Scientist: The target is a Tn3 transposase DDE domain-containing protein from Streptomyces: MCGLLVTAGILPPRDENLALLTNWVARTVAELPTRHANLIRPFAEWHIIRDARRRSSRGRYTYAAHKGDCGNVLAAINFLNWLGTQHLSLSQLQQRHLDTWAIERPTLRSRSIPFLCWSTARRLCPPDLVIERSAAQLPGHFQAE

The starting antibody Fv is: VH: EVQLQESGAELMKPGASVKISCKATGYNFIKFSIEWIKQRPGHSLEWIGEIVIKLGLIYYNEKVKGKVTFTADASSNTAYMQLSSLTSEDSAVYYCARDKKALDYWGQGTTLTVSS VL: DIELTQSPATLSVTPGDSVSLSCRASQSVEDLLHWYQQKSHESPRLLIKYANQLESGIPSRFSGSGSGTDFTLSINSVETEDFGVYFCQQNSGTTVTFGGGTKLDIK

Predicted starting complex, target first:
Amino acid sequence: MCGLLVTAGILPPRDENLALLTNWVARTVAELPTRHANLIRPFAEWHIIRDARRRSSRGRYTYAAHKGDCGNVLAAINFLNWLGTQHLSLSQLQQRHLDTWAIERPTLRSRSIPFLCWSTARRLCPPDLVIERSAAQLPGHFQAE
Amino acid sequence: EVQLQESGAELMKPGASVKISCKATGYNFIKFSIEWIKQRPGHSLEWIGEIVIKLGLIYYNEKVKGKVTFTADASSNTAYMQLSSLTSEDSAVYYCARDKKALDYWGQGTTLTVSS
Amino acid sequence: DIELTQSPATLSVTPGDSVSLSCRASQSVEDLLHWYQQKSHESPRLLIKYANQLESGIPSRFSGSGSGTDFTLSINSVETEDFGVYFCQQNSGTTVTFGGGTKLDIK
Repeated sequence: MCGLLVTAGILPPRDENLALLTNWVARTVAELPTRHANLIRPFAEWHIIRDARRRSSRGRYTYAAHKGDCGNVLAAINFLNWLGTQHLSLSQLQQRHLDTWAIERPTLRSRSIPFLCWSTARRLCPPDLVIERSAAQLPGHFQAE
Repeated sequence: EVQLQESGAELMKPGASVKISCKATGYNFIKFSIEWIKQRPGHSLEWIGEIVIKLGLIYYNEKVKGKVTFTADASSNTAYMQLSSLTSEDSAVYYCARDKKALDYWGQGTTLTVSS
Repeated sequence: DIELTQSPATLSVTPGDSVSLSCRASQSVEDLLHWYQQKSHESPRLLIKYANQLESGIPSRFSGSGSGTDFTLSINSVETEDFGVYFCQQNSGTTVTFGGGTKLDIK
């Protein structure tokens, strides 16, 4: 629908995959409780979308990339929900909690690393956490779910 | 019309417990968090914590951990805050507020007085 | 916790004056800073959300500006109903904090 003006040559070309991401983020954040929205929106907009815009400007933003970026945002949301079931906020996060997350949710843990790194840089959680573990966390190390 | 109605003023003895209610009307109660705020006379507002009703999640200010307990009853659209082991430091006005991006609706406040 | 410092603590003005109230955060809260008015014996009332978005039903003489760490609430042509205490509040982190307040008094 939104691409009709672009194909007519009236407006600059629009990256449809970037538009899918930005629209999805807006809708997803709108459905979150304020506490989670305020933690997720900056990550989604200033880390995920900002990086996607750079890739789009170089013609390197694919449909698969957009799905991956959405997945990273969903993993962040799932991590916050899980942390809440532990009666914890990000500021109370300790290494033992991250280790438990990795054991209970290995696929989501991999996807949540960008949010955890971003959160540490924003001082939302304690600075001495080890977000990425040693060789057992390398790409291609498959774990049964 | 959105409205938050708190329970009436309480006069309590040290060591007792009290439960303050916050009844919500005019909106979907479970959709938005309820925040609890303390204000001692002549002091600023102090955040006590929140209950994320939709997800069943509760967050307390570390300064009041062990002092307060939040609950909610979706069938009556009512949030509750229980304060235990009361001391004179607990004498204050307590507000509940709806968190929709900001605290857009506030209860009228519940005055708690703890005296020996 | 993110500390919010409001200044001045008290501001005495005559109706019709224009005023600016300051709120400074100890670290960036981006635009996640909100302003409230509390009149004597009343609950706080939301005035401005997201630093500069006027809440529905609030007079247009109120405005907000700033981002990051430095924020300003402005009242153009103060009216007698505007006297009271003004609080800033942030919800950008894992905790919610309020400033100490600025009392707006009649001169």

Where do they meet?

Colleague: All structures and outcomes here are model predictions, not measurements. Numbering is sequential along each chain, and residues without VH or VL belong to the target.

The site centres on Pro33 through Pro42, a mostly helical stretch. VH Val52 and VH Leu55 cover Pro33, VH Glu50 forms a salt bridge with Arg35, and the third VH loop hydrogen-bonds to Thr34. The VL loops reach Asn38, Arg41, Ser89 through Ser91, and Arg122.

Scientist: VL Thr94 hydrogen-bonds to Arg35 and Ser91, while VL Val96 has no steady contact. Would VL Thr94→Asp with VL Val96→Phe disrupt binding?

Colleague: No, predicted binding improves, so this mutant becomes the parent for further substitutions. VL Asp94 adds a hydrogen bond to Ser89, and VL Phe96 lies against Arg35. Aromatic rings suit arginine's flat, charged end, though either substitution could explain the gain.

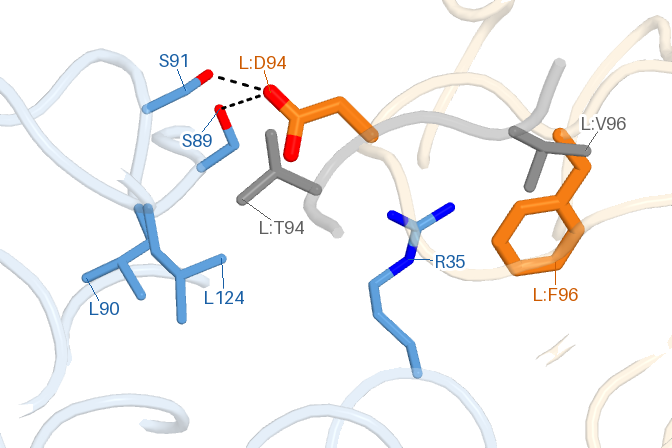
VL Thr94→Asp and VL Val96→Phe near Arg35, Ser89 and Ser91, with old side chains gray, new ones orange and target residues blue. In every panel, a dashed line is a polar contact in that particular model; the description keeps to bonds found in a majority of the models.

Scientist: VH Glu50 and VL Phe96 contact Arg35, and VH Asp99 bonds to Thr34. VH Glu50→Trp, VH Asp99→Val and VL Phe96→Asp: good idea or bad?

Colleague: Bad; predicted binding drops sharply, and the parent stays. No reliable bound arrangement emerges, perhaps because two central target residues lose their partners at once.

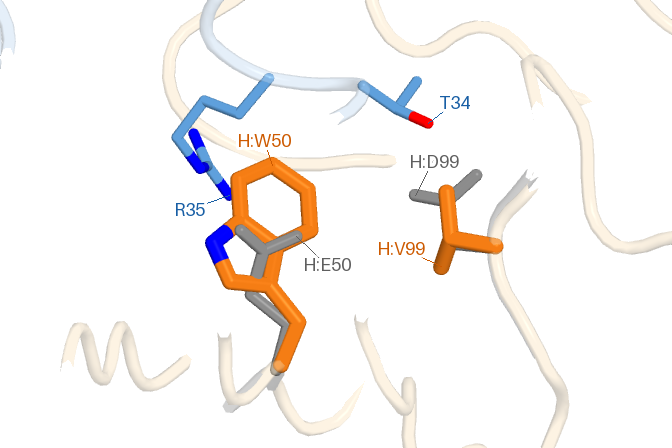
VH Asp99→Val and VH Glu50→Trp, overlaid on the parent's pose beside Thr34 and Arg35.

Scientist: VL Gly93 only grazes Arg35. Is binding stronger or weaker with VL Gly93→Glu?

Colleague: Weaker in the prediction, so it is dropped. The glutamate finds no steady partner, and VL Phe96 loses contact with Arg35. The loop may need glycine's small size or flexibility.

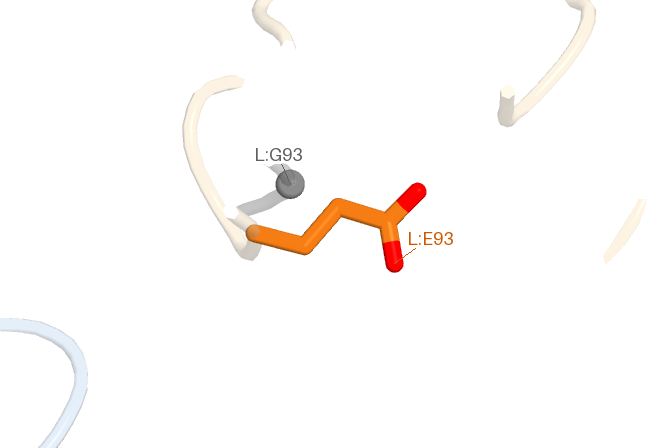
VL Gly93→Glu, with no target residue near enough to draw.

Scientist: VH Ile58 has no steady contact, and VL Leu32 rests on Asn38. Is VH Ile58→Thr with VL Leu32→Ile harmful or helpful?

Colleague: Neither; it is computed as roughly neutral and not kept. VL Ile32 still meets Asn38. New hydrogen bonds elsewhere, to Asn38 and Ser91, may offset lost contacts with Glu31 and Arg35.

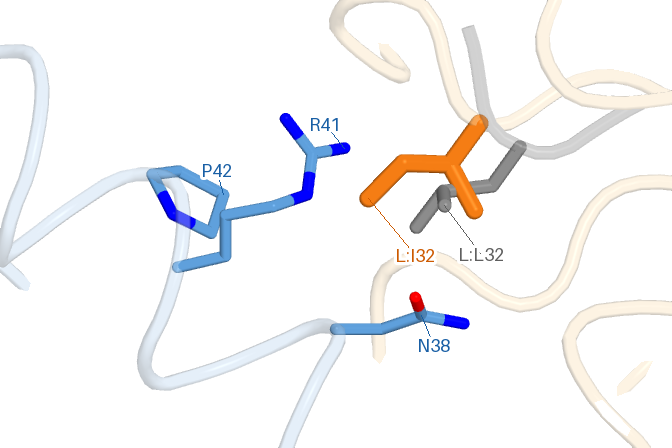
VL Leu32→Ile beside Asn38, Arg41 and Pro42.

Scientist: VH Leu55 sits on Pro33, and VH Leu57 on Gly84. Summarise the consequence of VH Leu55→Gly with VH Leu57→Asp.

Colleague: Greatly reduced predicted binding, with no convincing placement on the target. The parent stands. Glycine removes a nonpolar side chain and aspartate puts charge where leucine packs, so both plausibly contribute.

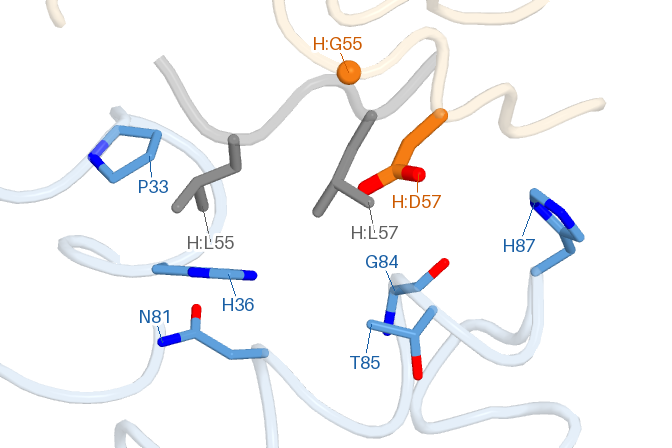
VH Leu55→Gly and VH Leu57→Asp near Pro33, His36 and Gly84.

Scientist: VH Val52 touches Pro33, and the VH Lys101 backbone bonds to Thr34. If the parent acquires VH Val52→His and VH Lys101→Tyr, which way does binding move?

Colleague: Probably nowhere; the prediction stays flat and neither is kept. Both contacts survive, which may explain the tolerance. VH Tyr59 gains a bond to His36, while VL Asp31 loses its salt bridge with Arg41.

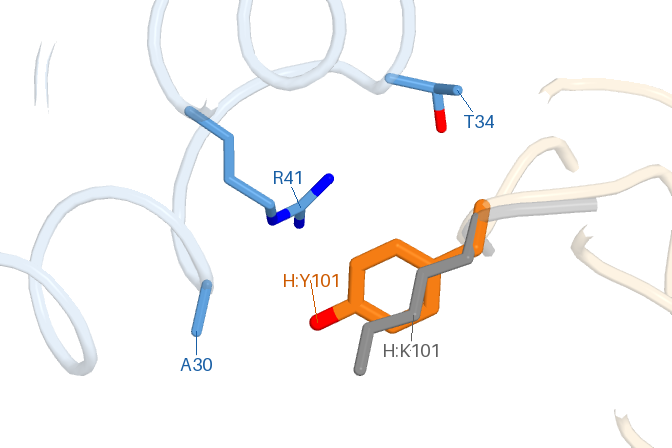
VH Lys101→Tyr near Ala30, Thr34 and Arg41.

Scientist: VH Ile53 and VL Ser92 lack steady contacts, and VH Lys101 has that backbone bond. Would VH Ile53→Leu, VH Lys101→Arg and VL Ser92→Leu disrupt binding?

Colleague: No, they enhance modelled binding, and all three carry forward. VH Arg101 adds hydrogen bonds to the backbone of Val29, Ala30 and Leu32; arginine's several donors suit carbonyls exposed at a helix end. VL Leu92 meets Leu124, while VH Leu53 makes no lasting contact. Their shares of the gain cannot be separated.

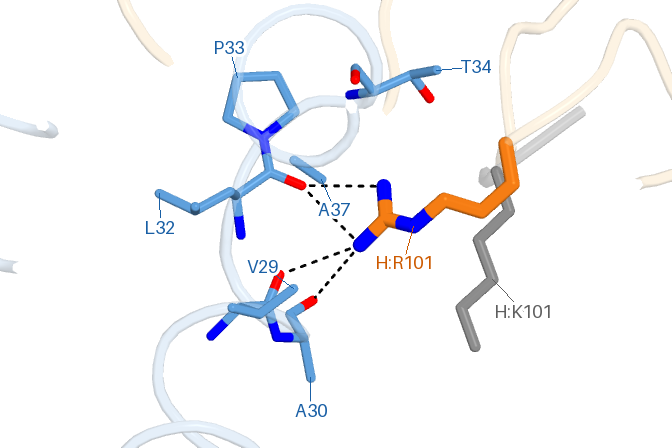
VH Lys101→Arg near Val29, Ala30, Leu32 and Thr34.

Scientist: VL Asp94 bonds to Arg35, Ser89 and Ser91. VL Asp94→Ser: good idea or bad?

Colleague: Good; predicted affinity rises, giving a new parent. Serine keeps the same hydrogen bonds with less packing, so contacts alone don't explain it. A small neutral hydroxyl may cost less to bury than a carboxylate.

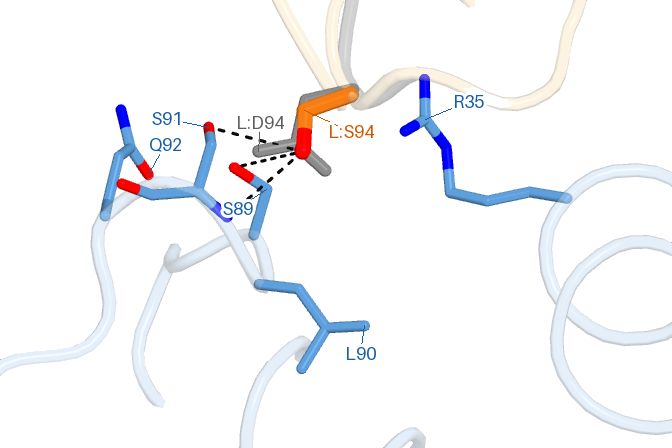
VL Asp94→Ser beside Arg35, Ser89 and Ser91.

Scientist: VH Leu57 covers Gly84 and Thr85, and VH Arg101 holds that helix end. Stronger or weaker with VH Leu57→Asn and VH Arg101→Tyr?

Colleague: Weaker, as modelled, so neither stays. VH Asn57 touches only Gly84. VH Tyr101 keeps the backbone bond to Thr34 but loses arginine's bonds to the helix end. That loss may matter, and would explain why tyrosine is tolerated in place of lysine, which lacks them too.

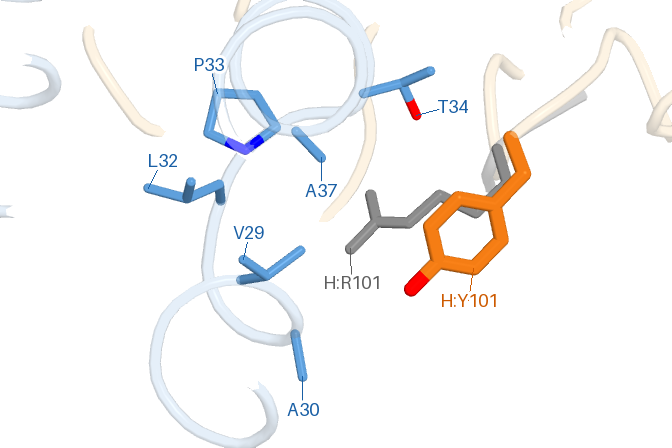
VH Arg101→Tyr near Val29, Ala30, Leu32 and Thr34.

Scientist: VH Val52 rests against Pro33. Is VH Val52→Ile harmful or helpful?

Colleague: Roughly neutral in the prediction, so valine stays. Isoleucine keeps Pro33 and also reaches Arg35, suggesting room for extra bulk but little reward.

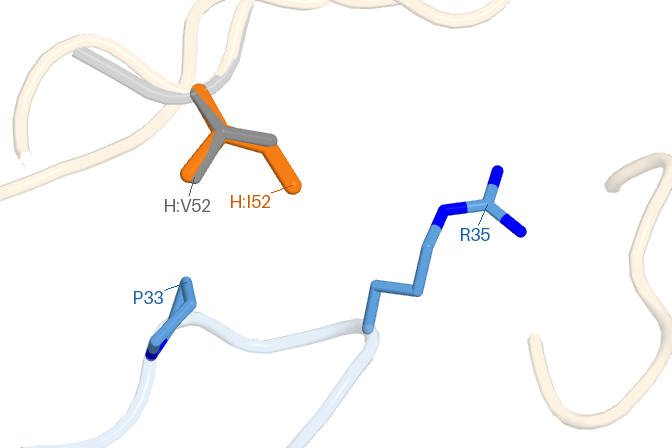
VH Val52→Ile beside Pro33 and Arg35.

Scientist: VL Glu30 forms a salt bridge with Arg122, and VL Leu32 touches Asn38. Summarise VL Glu30→Phe with VL Leu32→Ile.

Colleague: Enhanced predicted binding, and both join the parent. VL Phe30 nestles against Pro42, Trp46, Trp118 and Arg122, while VL Ile32 spans Asn38 and Pro42. Covering this largely nonpolar patch may compensate for the lost salt bridge.

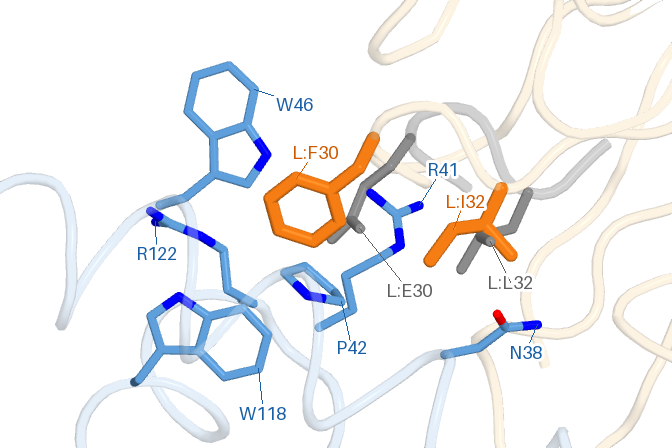
VL Glu30→Phe and VL Leu32→Ile near Asn38, Pro42, Trp46, Trp118 and Arg122.

Scientist: VH Tyr59 lies against Arg35 and Ser89, and VL Phe96 against Arg35. Where would VH Tyr59→Asp with VL Phe96→Leu move binding?

Colleague: Downward, the model predicts, so the parent holds. VH Asp59 gains a salt bridge with Arg35, but VL Leu96 loses contact, and neighbouring VH contacts shift. An extra charge pair apparently cannot replace two rings.

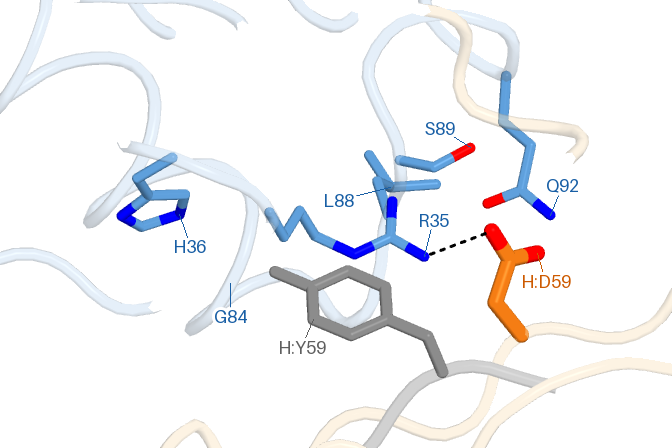
VH Tyr59→Asp near Arg35, His36 and Ser89.

Scientist: VH Leu55 meets Pro33, VL Tyr50 bonds to Asn38, and VL Phe96 meets Arg35. Would VH Leu55→Tyr, VL Tyr50→Glu and VL Phe96→Val disrupt binding?

Colleague: Yes, computed binding falls, and none is kept. VH Tyr55 adds His36, and VL Glu50 trades Asn38 for a salt bridge with Arg41. However, VL Val96 misses Arg35, and VH Arg101 releases Val29 and Ala30. Those losses probably outweigh the gains.

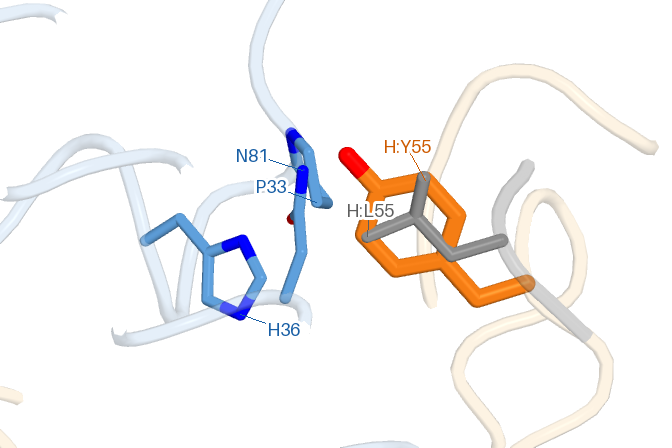
VH Leu55→Tyr near Pro33, His36 and Asn81.

Scientist: VL Gln27 bonds to the Arg122 backbone and touches Arg123; VL Leu92 contacts Leu39 and Leu124. VL Gln27→Asp with VL Leu92→Lys: good idea or bad?

Colleague: Bad; expected binding drops, leaving the parent unchanged. VL Asp27 swaps the backbone bond for a salt bridge with Arg123, and VL Lys92 retains only Leu124. Charge beside two leucines may be costly, though either substitution could be responsible.

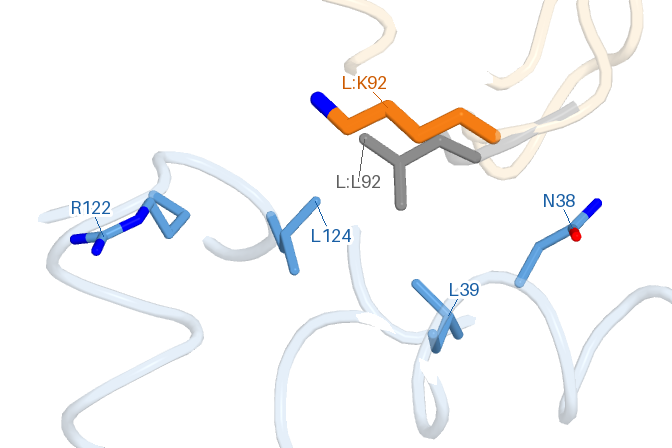
VL Leu92→Lys near Leu39, Arg122 and Leu124.

Scientist: VL Phe30 covers Pro42, Trp46, Trp118 and Arg122. Stronger or weaker with VL Phe30→Glu?

Colleague: Neither; predicted binding is about equal, and phenylalanine stays. Glutamate touches Pro42 and restores the Arg122 salt bridge, apparently a fair exchange. The earlier gain therefore cannot be assigned to the ring alone, nor confidently to VL Ile32, which also appears in a neutral mutant.

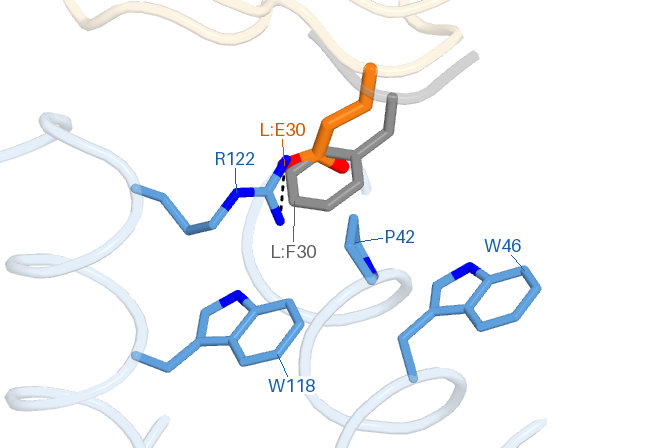
VL Phe30→Glu near Pro42, Trp46, Trp118 and Arg122.

Scientist: Which design comes out best?

Colleague: The current parent, predicted to bind far better than the start. It carries VH Leu53 and VH Arg101, with VL Phe30, VL Ile32, VL Leu92, VL Ser94 and VL Phe96: VH: EVQLQESGAELMKPGASVKISCKATGYNFIKFSIEWIKQRPGHSLEWIGEIVLKLGLIYYNEKVKGKVTFTADASSNTAYMQLSSLTSEDSAVYYCARDKRALDYWGQGTTLTVSS VL: DIELTQSPATLSVTPGDSVSLSCRASQSVFDILHWYQQKSHESPRLLIKYANQLESGIPSRFSGSGSGTDFTLSINSVETEDFGVYFCQQNLGSTFTFGGGTKLDIK

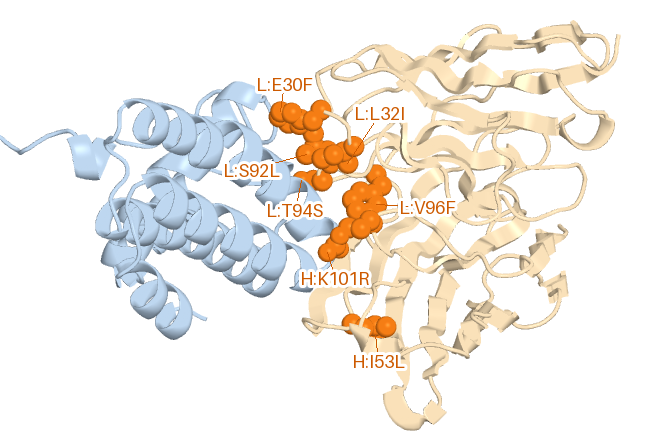
The final complex, with the target pale blue, the binder pale orange and side chains that differ from the start as orange spheres.

Scientist: So what does this target want?

Colleague: The predictions favor surrounding Arg35 with an acid at VH 50 and aromatic rings at VH 59 and VL 96. They favor arginine at VH 101 for the helix end, with VH Asp99 bonding to Thr34, and nonpolar side chains at VH 55, VH 57, VL 32 and VL 92. Small residues suit VL 93 and VL 94, glycine and serine respectively. Those two preferences rest on single substitutions, while the others come from combined changes.

VH 52 tolerates some variety, and VL 30 accepts either a ring or an acid. Avoid stripping the rings from Arg35, removing the cover over Pro33 and Gly84, or trading packing for charge: a new salt bridge often accompanies weaker predicted binding here.